# Reading a nanobody interface on a TerB family protein

The surface covered by the binder was a largely helical face of a TerB family tellurite resistance protein from Crocinitomicaceae. It combined a mostly nonpolar stretch of helix, a loop bearing a phenylalanine, and a polar edge rich in aspartate. The binder was a nanobody, numbered here sequentially along its chain, as is the target, and not by an antibody scheme.

Target sequence: MSEVKTDWSKKEFKAYLMMYAANANFFESEGEKDLIHEIVSDKTYKAIHREFDKDNDYQSIQKILHNIDKFGYDKEDLEKLIKDIQELFNADGNVDTLENNMLLALKHLLK

Starting nanobody: QVQLVESGGGLVQPGRSLRLSCAASGYRFSKTIMAWYRQAPGKQRELVASIPPFGYPFYADSVKGRFTISRDNGKNTVYLQMNSLKPEDTAVYYCNVGGSNYWGQGTQVTVSS

Predicted structure:
Amino acid sequence: MSEVKTDWSKKEFKAYLMMYAANANFFESEGEKDLIHEIVSDKTYKAIHREFDKDNDYQSIQKILHNIDKFGYDKEDLEKLIKDIQELFNADGNVDTLENNMLLALKHLLK
Amino acid sequence: QVQLVESGGGLVQPGRSLRLSCAASGYRFSKTIMAWYRQAPGKQRELVASIPPFGYPFYADSVKGRFTISRDNGKNTVYLQMNSLKPEDTAVYYCNVGGSNYWGQGTQVTVSS
């Protein structure tokens, strides 16, 4: 079990979270990649993606929850995060039942 | 390459139970949504249950309270425990990598007196 340690900015955390959500849907689409690149530089995207690829599921969840606490996300902040993930799922113009279920599951996880 | 192999189907009487398994390989199983679908003859394939990587399952209304989806990320396996089976549960059950066109070959479940 590894310690949860991140030096992420809010933007880096958001990129990681969006990456986690996108990959739960099997793999990132080009539209999803484009949305993440609107938040962070290509260099940062690659660094965060390398970290995500190395993390197991436990590590990923612990890093996400750590940063929610670290940055003091309140209810309104969490609603905004969920809205951004919904936009990510909409990147190719279709949101299906599995994507809606994932969104509800993330609402539960993050609150 | 992605491979999904369902097992555990069979012929059972109403009220009995079955446990389906889906062995997965060729992708990062522990990071993906997994789902069970079913298709009865002459009907469209329908979502039965889904489970994100971190848990928190979802169920179709028709199976809620009777079916339980679970996953073992260490074994790359997703399960569907089907209790109190009814004739209307008769279908081919398919494992799916959520959001993809990767499907197993299916396992037949027949519930009949």

Every structure and binding outcome described here was computed, and none was measured.

At the start, the binder's CDR2 loop lay across the helices, with Phe54 among nonpolar side chains and Tyr56 and Phe58 beside target Ala105. Binder Val2, Tyr27, Thr32, Val97, Ser100 and Tyr102 gathered around target Phe26, while Lys31 in CDR1 reached the polar edge. Each candidate was built on the running best, initially this starting design, and compared with it.

## The helical face and the Phe26 loop

The first candidate, carrying Ser30Lys, Phe54Ile and Phe58Gln, was annotated as strongly affinity-lowering in the prediction. Binder Phe54 had rested against target Tyr20, Ile61, Met102, Ala105, Leu106 and Leu109, and isoleucine kept all but Met102. Gln58 lost target Ala105, while Lys30, like the serine, only grazed target Asp57. New hydrogen bonds to target Asn23 and Phe26 appeared elsewhere. Removing two aromatic rings from a nonpolar surface plausibly outweighed them, although no single substitution could be blamed.

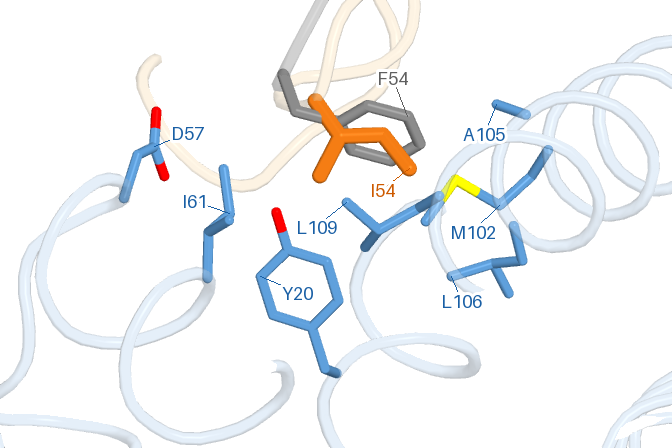
Phe54Ile near target Tyr20, Ile61, Met102 and Leu106, with the old side chain gray, the new one orange and target residues blue. Dashes in these pictures mark polar contacts in a single prediction; the discussion ignores those that don't recur across predictions.

Adding Arg28Lys, Ile33Phe and Ser50His was predicted to make binding much weaker. The candidate had no reliable docked structure, so only the old contacts offered clues. Binder Arg28 had merely brushed target Asp53, but Ile33 had fitted against target Ala24 and Met102, and Ser50 had hydrogen-bonded to target Asn101. Rings at these two positions may have been too bulky.

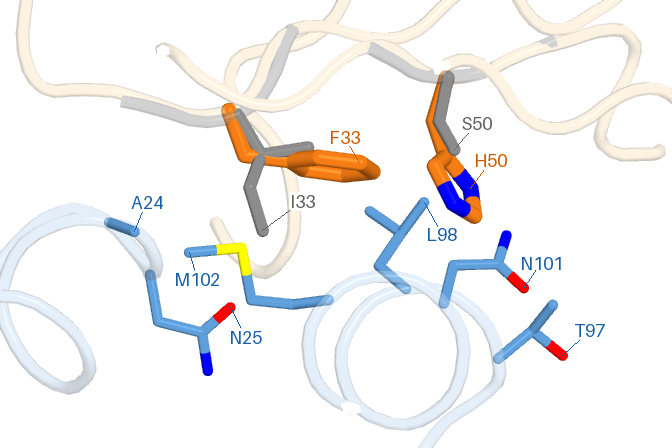
Ile33Phe and Ser50His, overlaid on the earlier pose, near target Ala24, Leu98, Asn101 and Met102.

With Thr32Lys swapped in, the binder was expected to bind about as well as the running best. The lysine kept threonine's contact with target Phe26 and added hydrogen bonds to target Asn23 and the backbone of Asn25. Binder Gly98 also gained a backbone bond to Phe26. Exposed hydrogen bonds often do little more than replace bonds to water, which may explain the tie. The substitution was not kept.

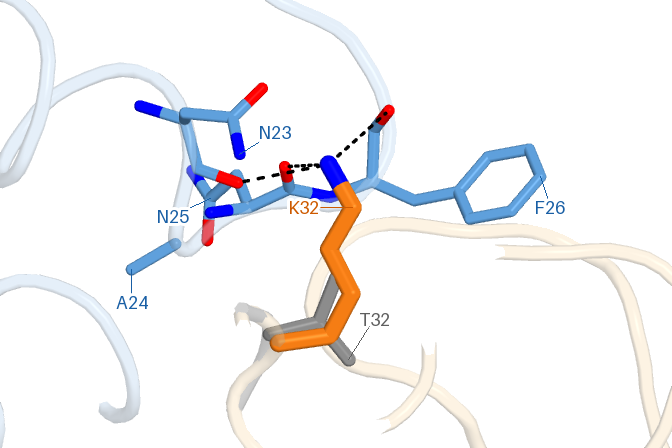
Thr32Lys beside target Asn23, Ala24, Asn25 and Phe26.

The Tyr56Pro substitution severely compromised predicted affinity. The binder's tyrosine had lain against target Ala105 and His108, and without it the complex could not be placed with confidence. Proline lacks that broad ring and restricts the backbone, and either change could have mattered.

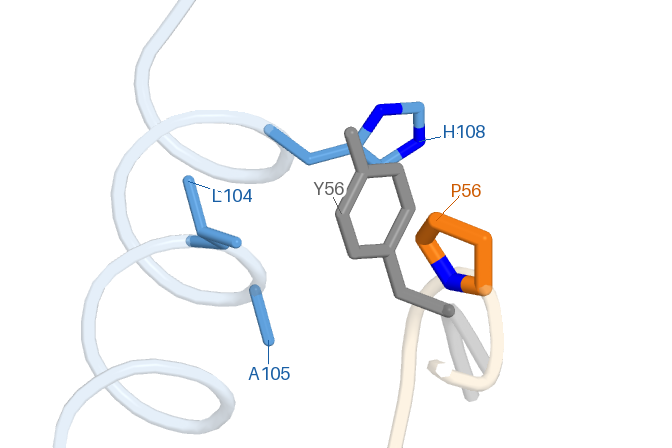
Tyr56Pro near target Leu104, Ala105 and His108.

Bearing Tyr56Lys instead, the binder was modelled to bind far less strongly, again without a dependable pose. Lysine is long and flexible, so proline's rigidity could not explain both results. The simpler inference was that target Ala105 and His108 were better covered by the flat tyrosine ring.

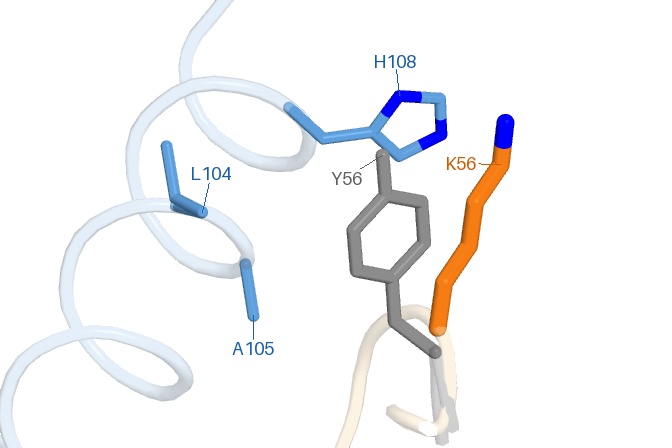
Tyr56Lys, overlaid on the earlier pose, near target Leu104, Ala105 and His108.

Applied to the running best, Thr32Arg, Phe58Val and Asn101Asp disfavored binding in the prediction. Binder Arg32 kept its contact with target Phe26 and bonded to the backbone of that loop, while binder position 101 had no steady contact before or after. Val58 still touched target Asn101 but no longer reached Leu104 or Ala105. Elsewhere, binder Lys31 gained contacts, whereas Ile33 lost its packing on target Ala24 and Pro52 on Met102. The smaller side chain at 58 was a plausible cause, though it was not tested alone.

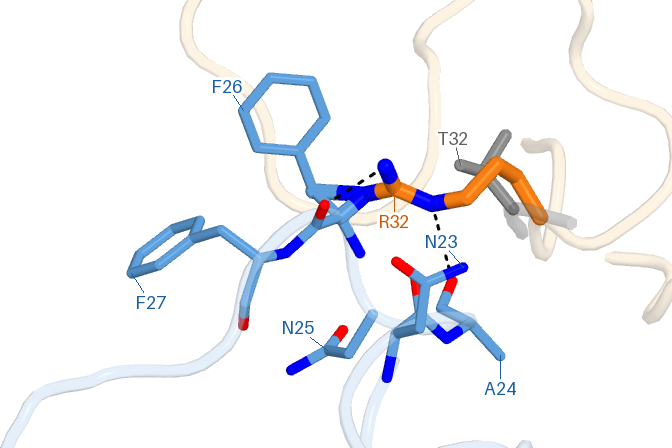
Thr32Arg beside target Asn23, Ala24, Asn25 and Phe26.

The candidate combining Thr32Ser, Tyr56His and Ser100Ile was annotated as sharply lowering computed affinity, and its placement was uncertain. Binder Thr32 and Ser100 had both touched target Phe26, so one neighbor of that ring lost a methyl group while another grew bulkier. The tyrosine over target Ala105 and His108 also became a smaller, more polar ring. These effects could not be separated, and the starting design remained the running best.

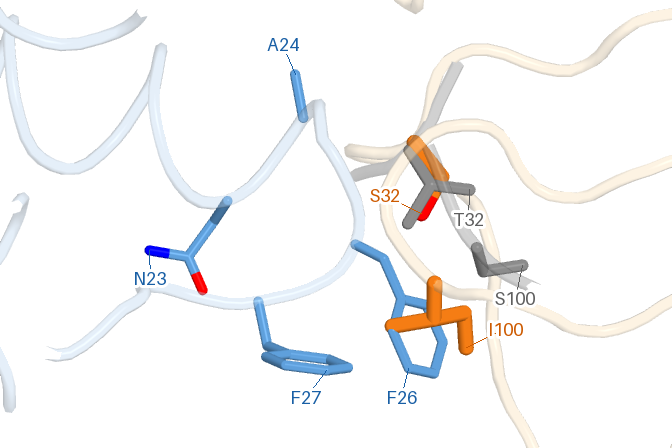
Thr32Ser and Ser100Ile, overlaid on the earlier pose, near target Asn23, Ala24 and Phe26.

## The polar edge and the CDR3 glycines

Adding Lys31Arg was predicted to make binding tighter. The binder's lysine had leaned on target Phe52 and hydrogen-bonded to the backbones of Phe52 and Asp55. Arginine preserved these contacts, added a bond to target Ser60, and gained a backbone-to-backbone bond with target Ala24. Binder Arg28 also reached the Asp55 backbone, although Val2 slipped off target Phe26. Arginine's flat guanidinium group can donate hydrogen bonds in several directions, which probably suited this cluster of oxygen atoms. This candidate became the running best, and later ones inherited Arg31.

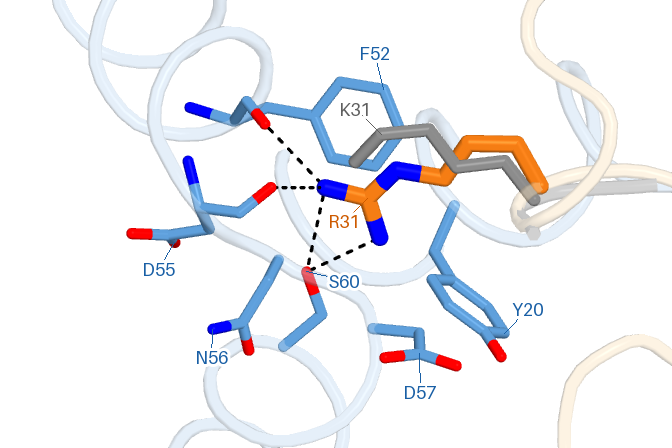
Lys31Arg among target Phe52, Asp55, Asp57 and Ser60.

With Tyr27Trp, Ser50Asn and Asn96Glu swapped in, the nanobody ended up a much weaker predicted binder, with no trustworthy pose. Binder Tyr27 had rested on target Phe26, Ser50 had bonded to target Asn101, and Asn96 had skimmed target Leu98. All three side chains grew, and the last brought a charge near a leucine, so crowding or a poorly solvated charge may have contributed.

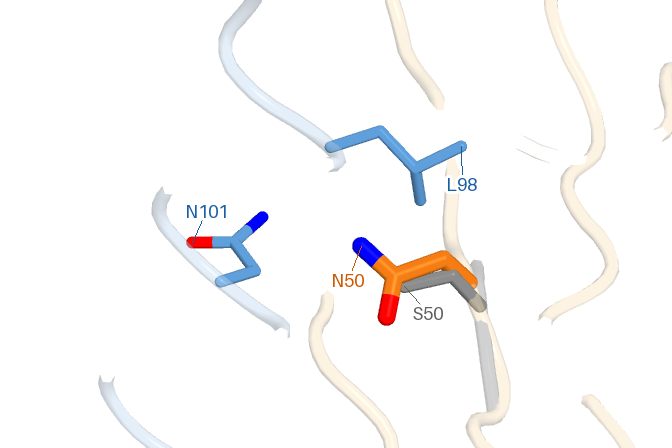
Ser50Asn near target Leu98 and Asn101.

Together, Tyr27Gly, Phe58Leu and Gly99Tyr heavily compromised modelled affinity and left the binding mode unresolved. They removed the binder's rings from target Phe26 and from the patch of target Asn101, Leu104 and Ala105. They also put a large ring in CDR3, where glycine had only lightly met target Asn25, Phe26 and Leu98. Lost packing and new crowding were both possible causes.

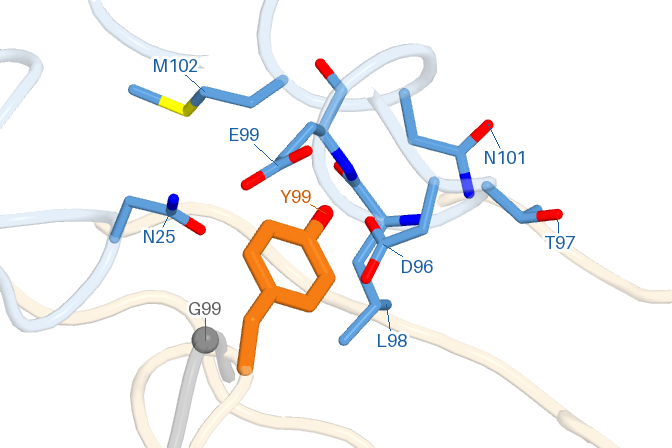
Gly99Tyr, overlaid on the earlier pose, near target Asn25, Leu98 and Glu99.

Bearing Gly98Met alone, the binder was expected to bind far less strongly. The glycine had made only faint contact with target Ala24, Asn25, Phe26 and Leu98, yet its replacement left no convincing complex. Faint contact need not mean spare room: CDR3 may have required the absence of a side chain here, or a backbone shape that glycine adopts easily.

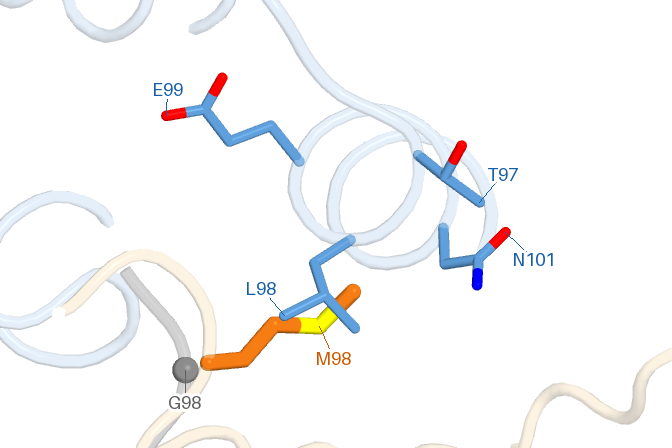
Gly98Met, overlaid on the earlier pose, near target Thr97, Leu98, Glu99 and Asn101.

Applied to the running best, Gly99Pro was computed to disfavor binding. Proline packed against target Asn25 and Glu99, making closer contact than glycine had, but binder Ile33 lost its packing on target Ala24. A stiffer CDR3 may have shifted the fit of neighboring CDR1.

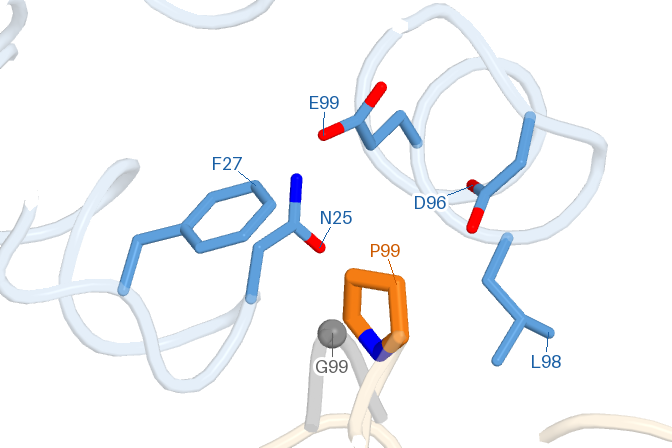
Gly99Pro beside target Asn25, Leu98 and Glu99.

Variant Arg31Tyr was annotated as affinity-lowering in the model. The tyrosine spread over target Tyr20, Phe52, Asn56, Asp57 and Ser60 and made hydrogen bonds along that edge, including one to Ser60. However, arginine's backbone bonds with target Phe52 and Ala24 disappeared, and binder Pro53 came away from Ala24. The contacts alone did not explain the decline, but losing a positive charge beside several target aspartates was a reasonable suspect.

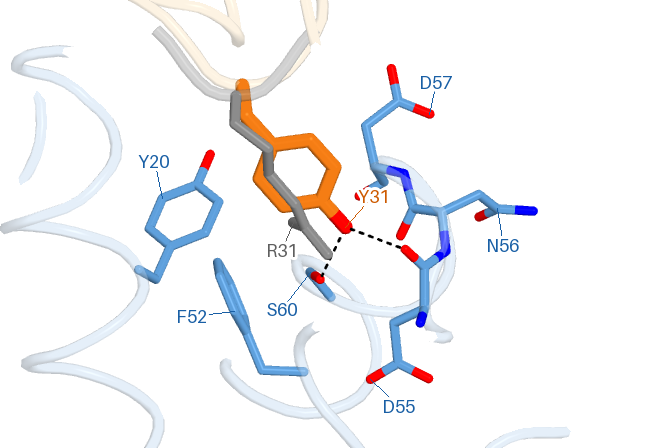
Arg31Tyr among target Tyr20, Phe52, Asp55, Asp57 and Ser60.

## Across the three binding loops

Adding Arg28Met, Ser50Leu and Ser100Asp was predicted to make binding much weaker, and no clear pose emerged. In the running best, binder Arg28 bonded to the backbones of target Asp53 and Asp55, and Ser50 to target Asn101. Neither nonpolar replacement could reproduce those side-chain bonds, while Asp100 put a charge where serine had touched target Phe26. Any of these changes might have contributed.

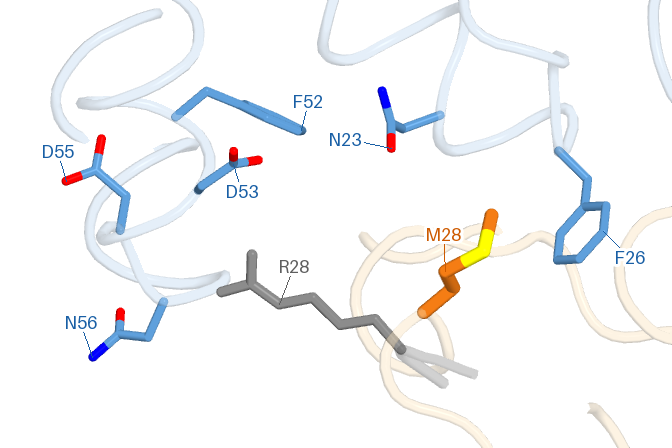
Arg28Met, overlaid on the earlier pose, near target Phe52, Asp53 and Asp55.

Swapping in Ile33Tyr, Pro53Asp and Tyr56Phe gave a far weaker binder in the prediction, without a reliable structure. Binder Ile33 and Pro53 had both sat against target Ala24, whose small nonpolar side chain seemed a poor partner for a bulky ring and a carboxylate. Phe56 retained a ring for target Ala105 and His108, so this candidate could not show whether the tyrosine's hydroxyl mattered.

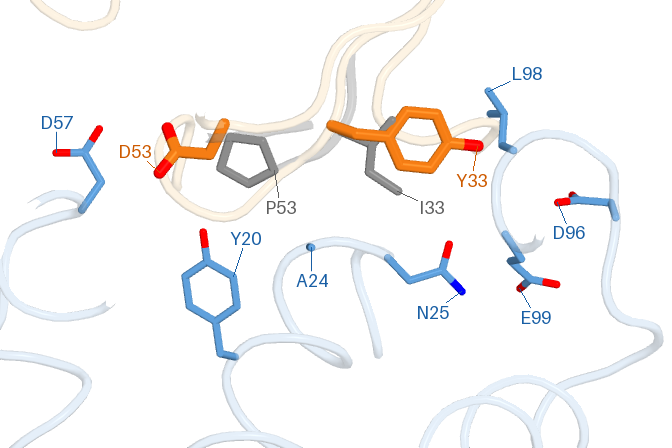
Ile33Tyr and Pro53Asp, overlaid on the earlier pose, near target Tyr20, Ala24, Asn25 and Leu98.

The combination of Tyr27Gly, Tyr56Gly and Gly99Pro greatly compromised expected affinity, and the docking was again uncertain. It stripped binder rings from target Phe26 and from target Ala105 and His108. Gly99Pro alone had brought a smaller predicted loss, suggesting that removing the tyrosines added to the cost.

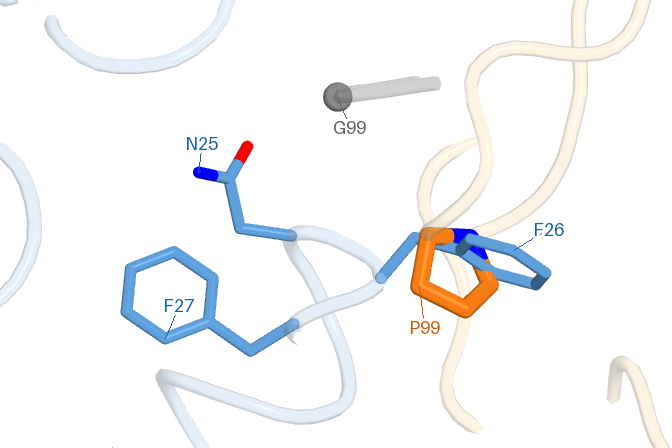
Gly99Pro, overlaid on the earlier pose, near target Asn25, Phe26 and Phe27.

Bearing Ser30Asp, Pro52Ala and Pro57Gly, the binder was predicted to bind the target more strongly. Where serine had grazed target Asp57, Asp30 packed against it and hydrogen-bonded to its backbone, whose amide can donate to a carboxylate despite the acidic side chain nearby. Ala52 touched target Met102 more lightly than proline had, and binder position 57 still made no steady contact.

Elsewhere, the backbone of binder Gly99 gained a bond to target Asn25. Binder Arg31 lost its backbone bond with target Ala24, Pro53 moved from Ala24 to Met102, and Phe54 left Met102. Removing two prolines may have let CDR2 resettle, but the credit could not be divided. All three substitutions were kept.

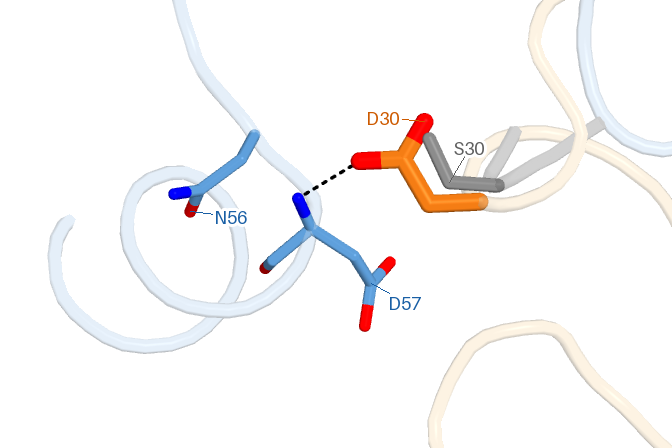
Ser30Asp beside target Asn56 and Asp57.

## The whole interface

This last candidate was the overall best, differing from the start by Ser30Asp, Lys31Arg, Pro52Ala and Pro57Gly. It was predicted to bind far better than the starting nanobody, through a confidently modelled interface.

Final nanobody: QVQLVESGGGLVQPGRSLRLSCAASGYRFDRTIMAWYRQAPGKQRELVASIAPFGYGFYADSVKGRFTISRDNGKNTVYLQMNSLKPEDTAVYYCNVGGSNYWGQGTQVTVSS

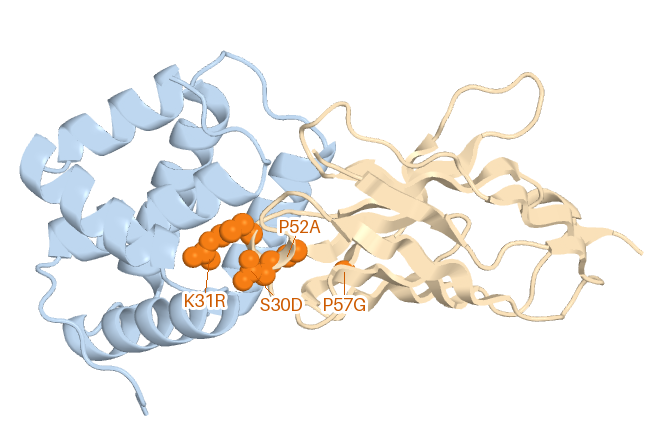
The final complex, with the target pale blue, the binder pale orange and the side chains that differ from the start shown as orange spheres.

On the target's helices, the predictions favored aromatic cover from binder Phe54, Tyr56 and Phe58, with the most direct evidence for Tyr56. They also favored keeping compact, nonpolar Ile33 against target Ala24, Leu98 and Met102, small, polar Ser50 against target Asn101, and Tyr27 against target Phe26. These three were only changed in combinations, so their individual importance remained uncertain.

At the polar edge, the predictions preferred arginine to lysine or tyrosine at binder position 31, reaching target Ser60 and the backbones of Phe52 and Asp55. The best design flanked it with Arg28 and Asp30, both bonded to target backbone, and paired these with Ala52 and Gly57 in CDR2. In CDR3, glycine was favored at binder positions 98 and 99.

The changes to avoid, by these predictions, were removing the aromatic rings, replacing those glycines, and probably adding bulk at binder positions 33 and 50. Extra contacts alone, as Lys32, Pro99 and Tyr31 showed, did not ensure tighter predicted binding.